Target, a DUF961 domain-containing protein: MKITDLIIDPKSLGSKLWLVEVSPAYEYQNNRRTDTVLGYRYTVALPEKCLEKVNVRIDGEKRMDTPDGYAEVRFDGLEVFIYWSQGQPQVGARAAGVHLVNPKA

Starting nanobody: QLQLVESGGGLVQAGGSMRLSCAASGSISNYVFGWHRQAPGKQRELVAAIAGGGTHYDDSVKGRFTISRDNTKNTVYLQMNSLKVEDTAVYYCARVVAYGGDLYYYWGQGTQVTVSS

This is the structural model for those sequences.
């Protein structure tokens, strides 16, 4: 069993998800980025995990813009997984949707 | 360039109170800040975080510490009550910035808090 076969309970990210950036997720062919945008990456700081990040991928149209500072969010259908990058295991995530939990001041 | 300057640390007896300040050279409105601490021989750990109206506290300080901010003074505070000897550490303020799908931390230089029994 490879470590990347594991399914991680999304509750492991904690109960507070602080979105800090939205950026395009591009298609790659032969390890090169194309100009095709497949979806968007939602960069979340995790206060219950020492403010470490997780990037949540949502395919399709942009669901919201990069917030001014932060936005507290929740995701529909959140799935958390492990992938390798540069010889190191990394935490990845994907979802079907994203919603504001608490509008910022 | 953003600068963060911590102040307010010092010596206090157990059971006492102290307020730390983190003065920023620019606006702090709605950004993510953390107070971290590093005790002798230990790794730096998150104590409290603030982002807009949202807050988070480590279990070890919950109910004793309060993080807050004053946007007109560009200052983030950590009010520490019922201090214990175990709270002795250098306390650091940090601002979290996102770029390119990664998070970066801008740290202050820290302020020493010493709790005597």
């Amino acid at each position: 069993m490879k470590i990347t076969d594991l399914i991680i309970d999304p509750k492991s990210l904690g109960s507070k998800l602080w979105l800090v950036e939205v950026s395009p997720a591009y298609e790659y062919q032969n390890n090169r980025r194309t100009d095709t945008v497949l979806g968007y990456r939602y960069t979340v700081a995790l206060p219950e995990k020492c403010l470490e990040k997780v990037n949540v991928r949502i395919d399709g149209e942009k669901r919201m813009d990069t917030p001014d500072g932060y936005a507290e969010v929740r995701f529909d259908g959140l799935e958390v997984f492990i992938y390798w990058s540069q010889g190191q295991p990394q935490v990845g995530a994907r979802a079907a949707g994203v919603h504001l939990v608490n509008p910022k001041a | 360039q953003l600068q963060l300057v911590e102040s307010g640390g010092g010596l206090v007896q157990a059971g006492g109170s102290m307020r730390l300040s983190c003065a920023a050279s620019g606006s702090i409105s709605n950004y993510v800040f953390g107070w971290h601490r590093q005790a002798p021989g230990k790794q730096r750990e998150l104590v409290a975080a603030i982002a807009g109206g949202g807050t988070h506290y480590d279990d070890s300080v919950k109910g004793r510490f309060t993080i807050s901010r004053d946007n007109t003074k560009n200052t983030v505070y950590l009010q520490m009550n019922s201090l214990k000897v175990e709270d002795t550490a250098v306390y650091y303020c940090a601002r979290v910035v996102a770029y390119g799908g990664d998070l970066y931390y801008y740290w202050g230089q820290g302020t020493q808090v010493t709790v005597s029994s």

The site combines a hydrophobic patch on the target's strands (W18, V20, A45 and L51) with polar strand residues (E21, K53 and N55) and the loops around P47 and Y70. The nanobody's CDR1 and CDR2 meet the W18 and Y70 side, while CDR3 lies along the E21 and K53 side. Numbering is sequential along each chain, so it differs from standard antibody schemes.

All structures and effects on binding here come from computation rather than experiment. Each variant is made from the best design so far and compared with it, and its replacements carry forward only where stated.

## Variant 1: Y99F

Y99 in CDR3 only grazes target E21. Removing its hydroxyl is predicted to destabilize the complex greatly. The model no longer places the nanobody with confidence, which such a marginal contact does not explain.

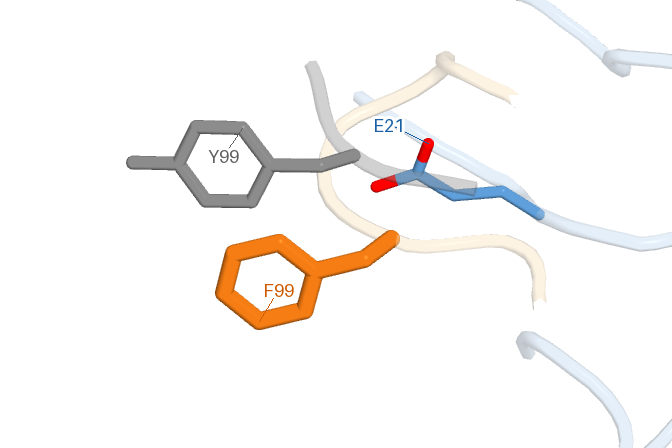
Y99F beside target E21, with the old side chain in gray, the new one in orange and target residues in blue. The close-ups each come from a single predicted structure, whose polar contacts are dashed; only those that persist from model to model count as bonds in the text.

## Variant 2: A49R

The methyl group of A49 in CDR2 rests against target W18 and L51. Arginine here is predicted to destabilize the complex severely, and no reliable binding mode emerges. A long, charged side chain probably cannot fit against this hydrophobic surface.

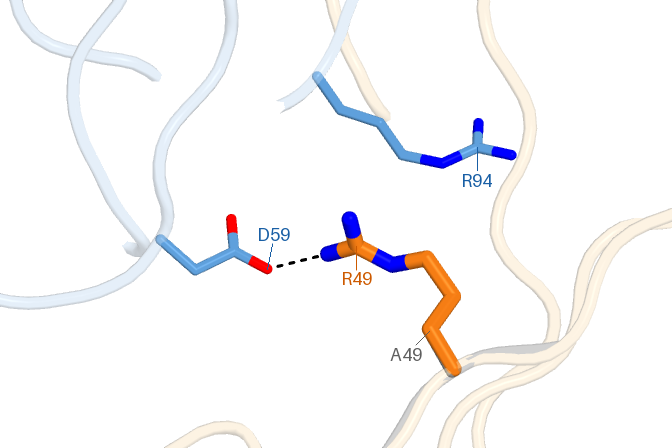
A49R with target D59 and R94, the previous binder superimposed on the new pose.

## Variant 3: G101E/Y105R

In CDR3, the backbone of G101 hydrogen-bonds to target E21, K53 and N55, and Y105 bonds to the backbone of target L51. Together the replacements are predicted to destabilize the complex strongly, leaving the pose uncertain. Either new charge could be at fault, since one replaces a closely engaged glycine and the other an aromatic ring beside a leucine.

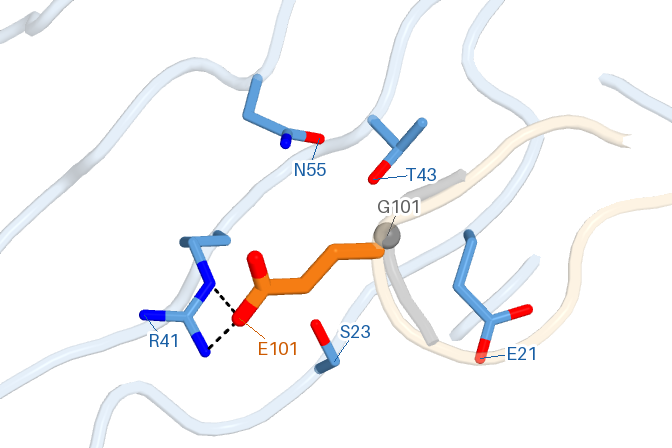
G101E with target E21, S23, R41, T43 and N55.

## Variant 4: V32I

V32 in CDR1 sits against target W18 and L51. Isoleucine is predicted to stabilize the complex, and V32I is carried forward. I32 keeps both contacts and also reaches target Y70. The extra carbon likely fills a little hydrophobic space while preserving valine's branched shape.

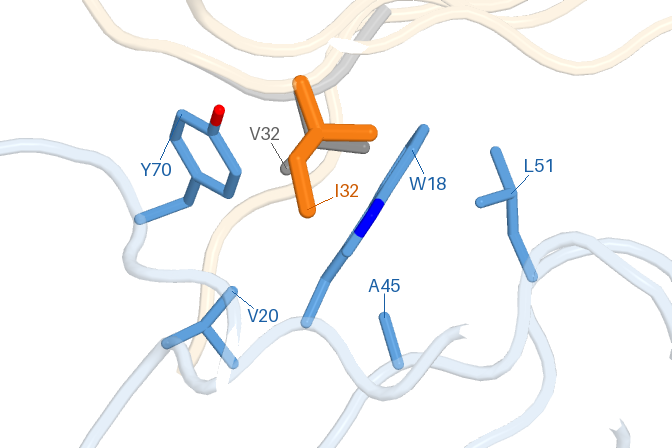
V32I among target W18, V20, A45, L51 and Y70.

## Variant 5: G101E

Binder G101, with its backbone bonds to target E21, K53 and N55, is now replaced alone. The prediction is a large destabilization, with no dependable pose. G101E is therefore damaging without Y105R. Glutamate may crowd the backbone away from its partners, restrict the loop's shape or repel target E21.

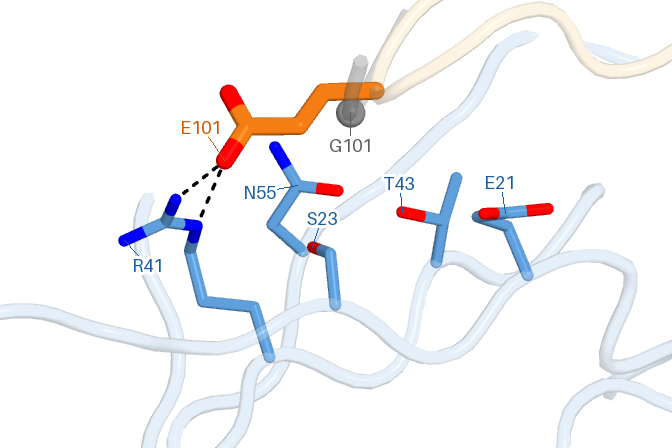
G101E near target E21, S23, R41, T43 and N55.

## Variant 6: D102Y/Y105H

Binder D102 forms a salt bridge with target K53, while Y105 lies against target L51 and bonds to its backbone. The pair is predicted to leave stability about unchanged and is not kept.

Y102 finds no lasting partner, but H105 preserves both interactions with target L51. Binder L46 and L103 also gain contacts with target P47 and T43, respectively. Either the salt bridge contributes little, or the other changes make up for it.

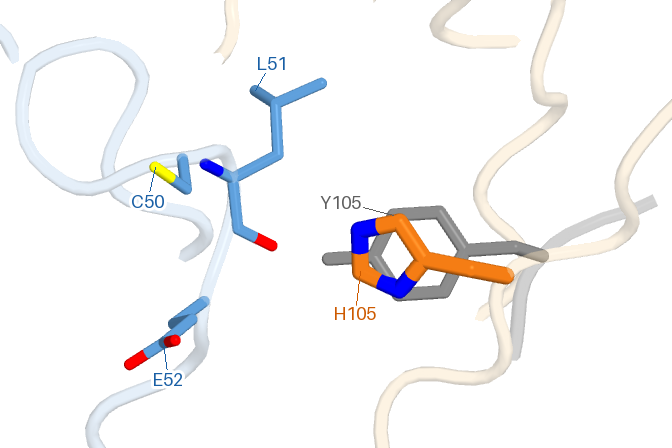
Y105H beside target C50, L51 and E52.

## Variant 7: A49M

Binder A49, in contact with target W18 and L51, now becomes methionine. This is predicted to destabilize the complex heavily, and the nanobody has no clear placement. Since both a nonpolar and a charged long side chain do badly here, size is the likely problem.

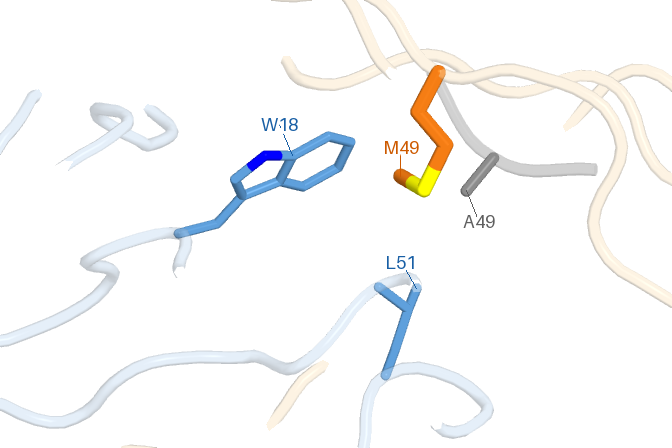
A49M with target W18 and L51.

## Variant 8: N30F/I32M

In CDR1, N30 hydrogen-bonds to the backbone of target D68 and pairs backbone to backbone with target Y70. I32 contacts target W18, L51 and Y70. Replacing both is predicted to destabilize the complex greatly, with no trustworthy pose to inspect. Phenylalanine cannot make asparagine's side-chain hydrogen bond, and methionine lacks isoleucine's compact branching, so either or both may be responsible.

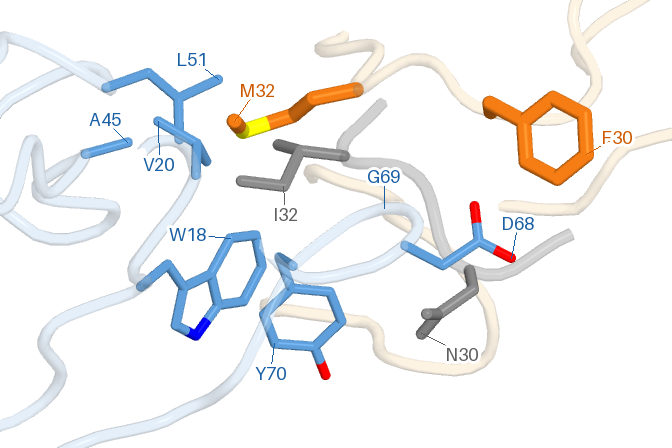
N30F/I32M with target W18, V20, A45, L51, D68, G69 and Y70.

## Variant 9: V96T/L103P

V96 in CDR3 brushes target L51, and L103 lies on target A45 and K53. A large destabilization is predicted for this variant, and its binding mode is unresolved. Proline could remove leucine's packing and distort the loop, although the added polarity of threonine may also matter.

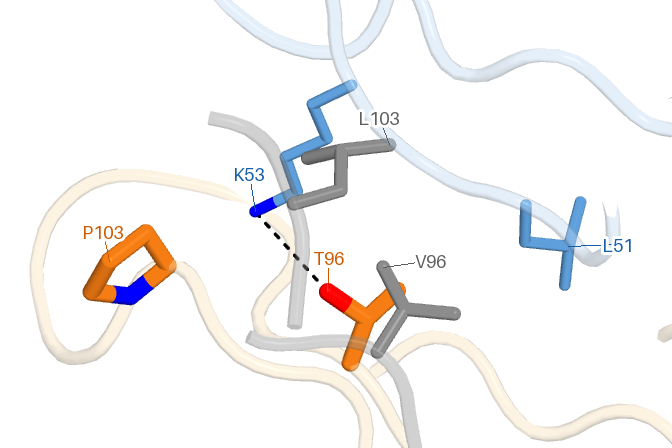
V96T/L103P with target L51 and K53, the previous binder overlaid on the new pose.

## Variant 10: G34F

G34 in CDR1 has no persistent contact with the target. Phenylalanine is predicted to destabilize the complex sharply, even though its ring reaches target W18 and L51.

Binder I32 loses those same two partners and picks up target G69. Binder L46 loses target C50, while H56 gains target W18. The ring seems to displace existing packing, so a new hydrophobic contact need not be a net gain.

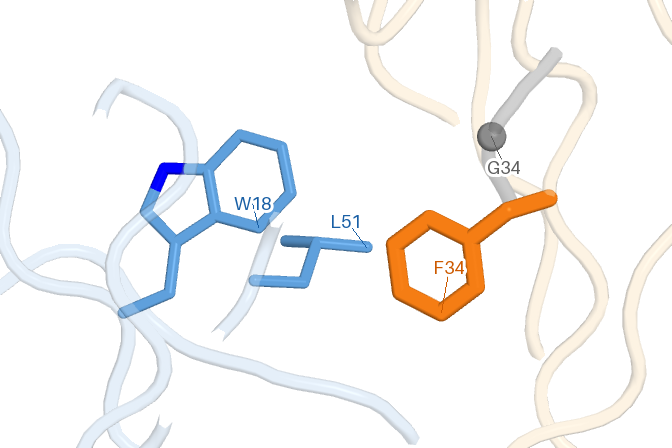
G34F with target W18 and L51.

## Variant 11: Y31K/A98N

Y31 in CDR1 covers target G69, and A98 in CDR3 sits against target V20 and E21. These replacements are predicted to destabilize the complex severely, and no convincing pose remains. Losing a flat ring over glycine could hurt, as could putting a larger polar group beside valine, but this variant cannot separate the two.

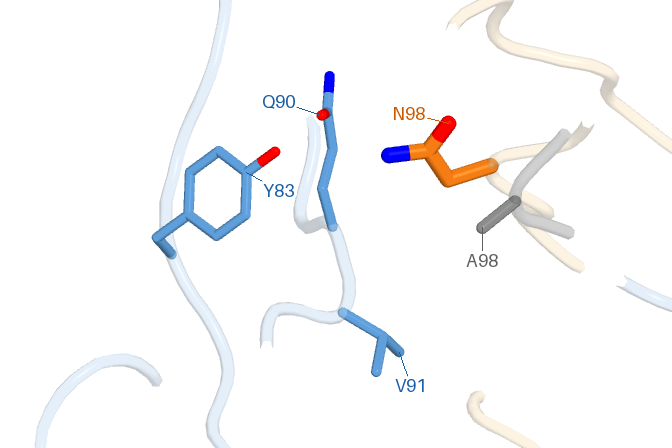
A98N with target Y83, Q90 and V91, the previous binder superimposed on the new pose.

## Variant 12: Y99A

Binder Y99, with its glancing contact to target E21, loses its whole ring. Predicted stability is essentially the same, so tyrosine stays. A99 still just brushes target E21, suggesting that the ring adds little. The contacts do not explain why alanine is tolerated when phenylalanine, tried in the starting design, is not.

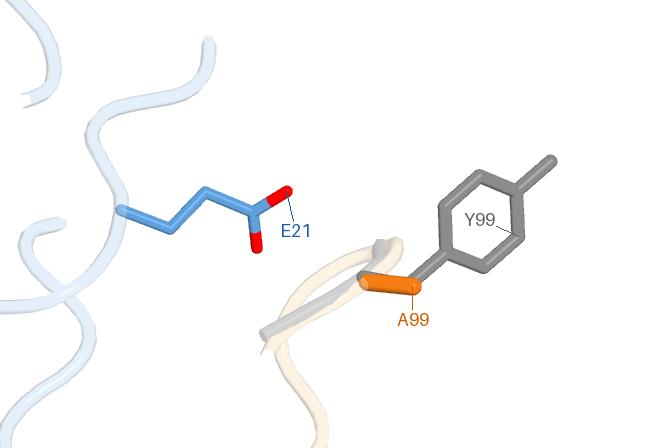
Y99A beside target E21.

## Variant 13: Y99R/D102G

Binder Y99 skims target E21, and D102 pairs with the charge of target K53. Changing both is predicted to destabilize the complex strongly. R99 forms no salt bridge with target E21, and G102 only grazes target E21 and K53.

Variant 6 gives up the D102 salt bridge at no net cost, so that loss may not be the whole explanation. Glycine might loosen the loop, or arginine might be poorly tolerated.

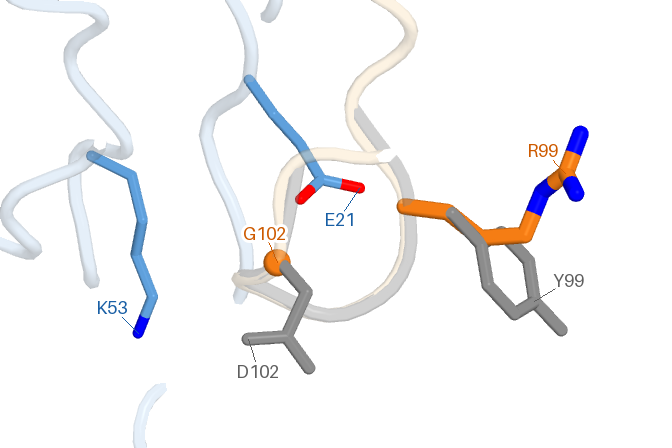
Y99R/D102G with target E21 and K53.

## Variant 14: A51P

A51 in CDR2 nestles against target W18 and Y70, and its backbone hydrogen-bonds to that tyrosine. Proline is predicted to destabilize the complex, though less drastically than the earlier losses.

P51 keeps the packing but loses the hydrogen bond. Binder T55 also loses its backbone bond to target K16, and I32 its contact with target L51. Proline probably reshapes CDR2, at a cost not repaid by new contacts from binder L46 to target P47 and binder H56 to target W18.

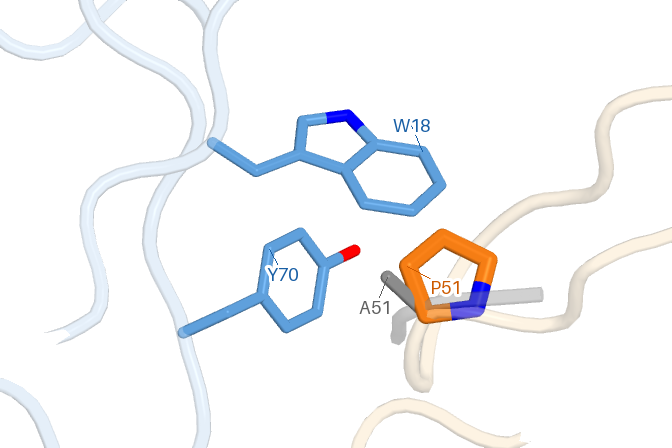
A51P with target W18 and Y70.

## Variant 15: L103T

Binder L103 rests on target A45 and K53. With threonine, the prediction is a far less stable complex and no well-defined pose. The shorter, more polar side chain probably cannot cover the alanine and the hydrocarbon part of the lysine. Lost leucine packing would also fit the result of variant 9.

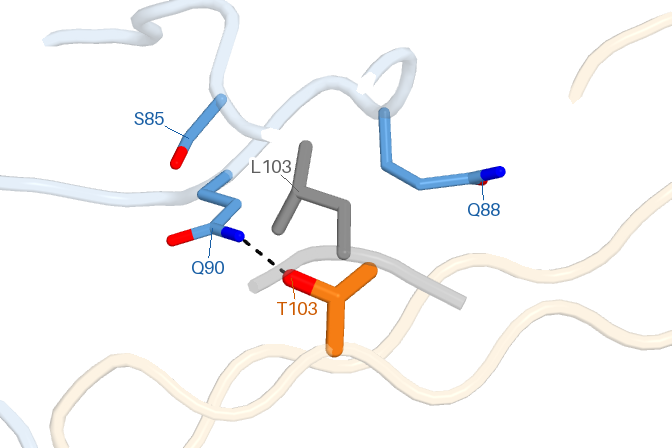
L103T with target S85, Q88 and Q90, the previous binder overlaid on the new pose.

## Variant 16: G54S

G54 in CDR2 makes only light contact with target W18 and Y70 in the best design so far. Serine is predicted to stabilize the complex, so G54S is kept alongside V32I. S54 now packs against target W18, and binder N30 gains a hydrogen bond to the backbone of target Y70. A small side chain appears to close a gap beside the tryptophan.

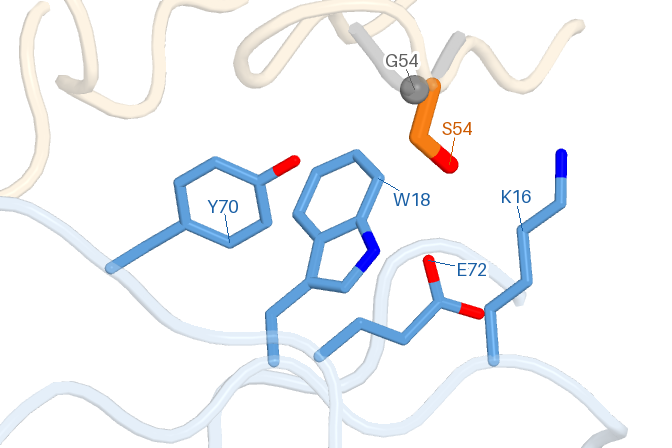
G54S among target K16, W18, Y70 and E72.

## Variant 17: G53D/Y105F

G53 in CDR2 just reaches target Y70, and Y105 in CDR3 hydrogen-bonds to the backbone of target L51. The pair is predicted to stabilize the complex, and both replacements are kept.

D53 remains at the edge of target Y70, while F105 trades the hydrogen bond for packing against target L51. A nonpolar ring plausibly suits that leucine, but neither replacement is tested alone, so the gain belongs to the pair.

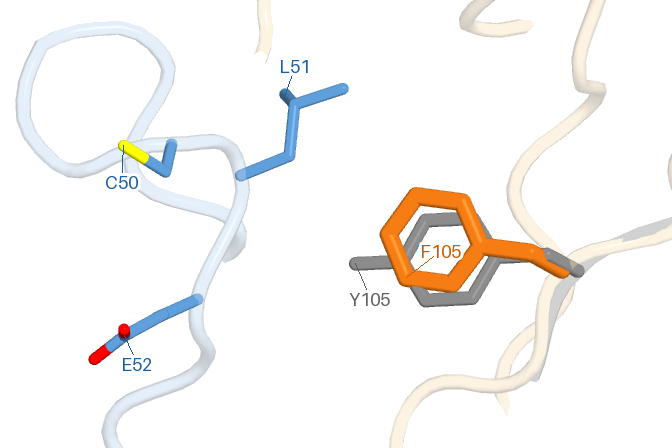
Y105F beside target C50, L51 and E52.

## What this target wants

The best design overall carries V32I/G53D/G54S/Y105F: QLQLVESGGGLVQAGGSMRLSCAASGSISNYIFGWHRQAPGKQRELVAAIAGDSTHYDDSVKGRFTISRDNTKNTVYLQMNSLKVEDTAVYYCARVVAYGGDLYFYWGQGTQVTVSS

It is predicted to form a far more stable complex than the starting nanobody. Its interface is modelled with confidence and includes a hydrogen bond from binder S54 to target E72.

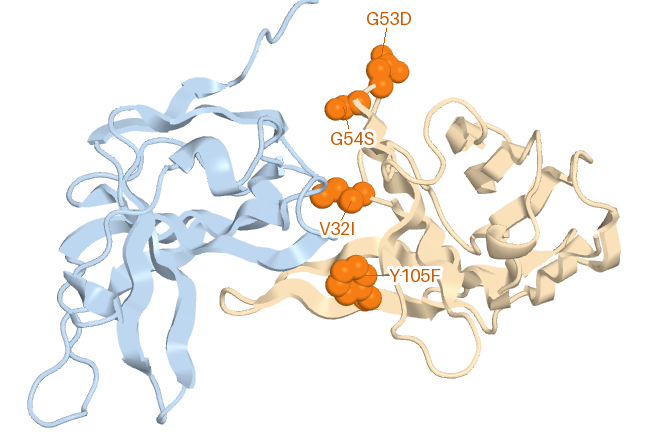
The final complex, with the target in pale blue, the binder in pale orange and the side chains of V32I/G53D/G54S/Y105F as orange spheres.

The predictions favor closely fitted hydrophobic packing around target W18 and L51. On the binder, that means isoleucine at 32, small alanines at 49 and 51, glycine left at 34 and serine at 54, with framework L46 completing the patch. A ring at 105 suits target L51, and phenylalanine does best in combination with D53. In CDR3, the predictions favor leucine at 103 over target A45 and K53, and glycine at 101, whose backbone bonds to target E21 and N55.

Binder N30, Y31 and A98 are sensible to retain, although each is changed only as part of a pair. The ring at 99 and the salt bridge at 102 look less essential, but some variants at both positions fare very badly.

The predictions disfavor bulk at 34 or 49, proline at 51, glutamate at 101 and a short polar residue at 103. The predicted gains come from modest changes that leave the existing packing in place.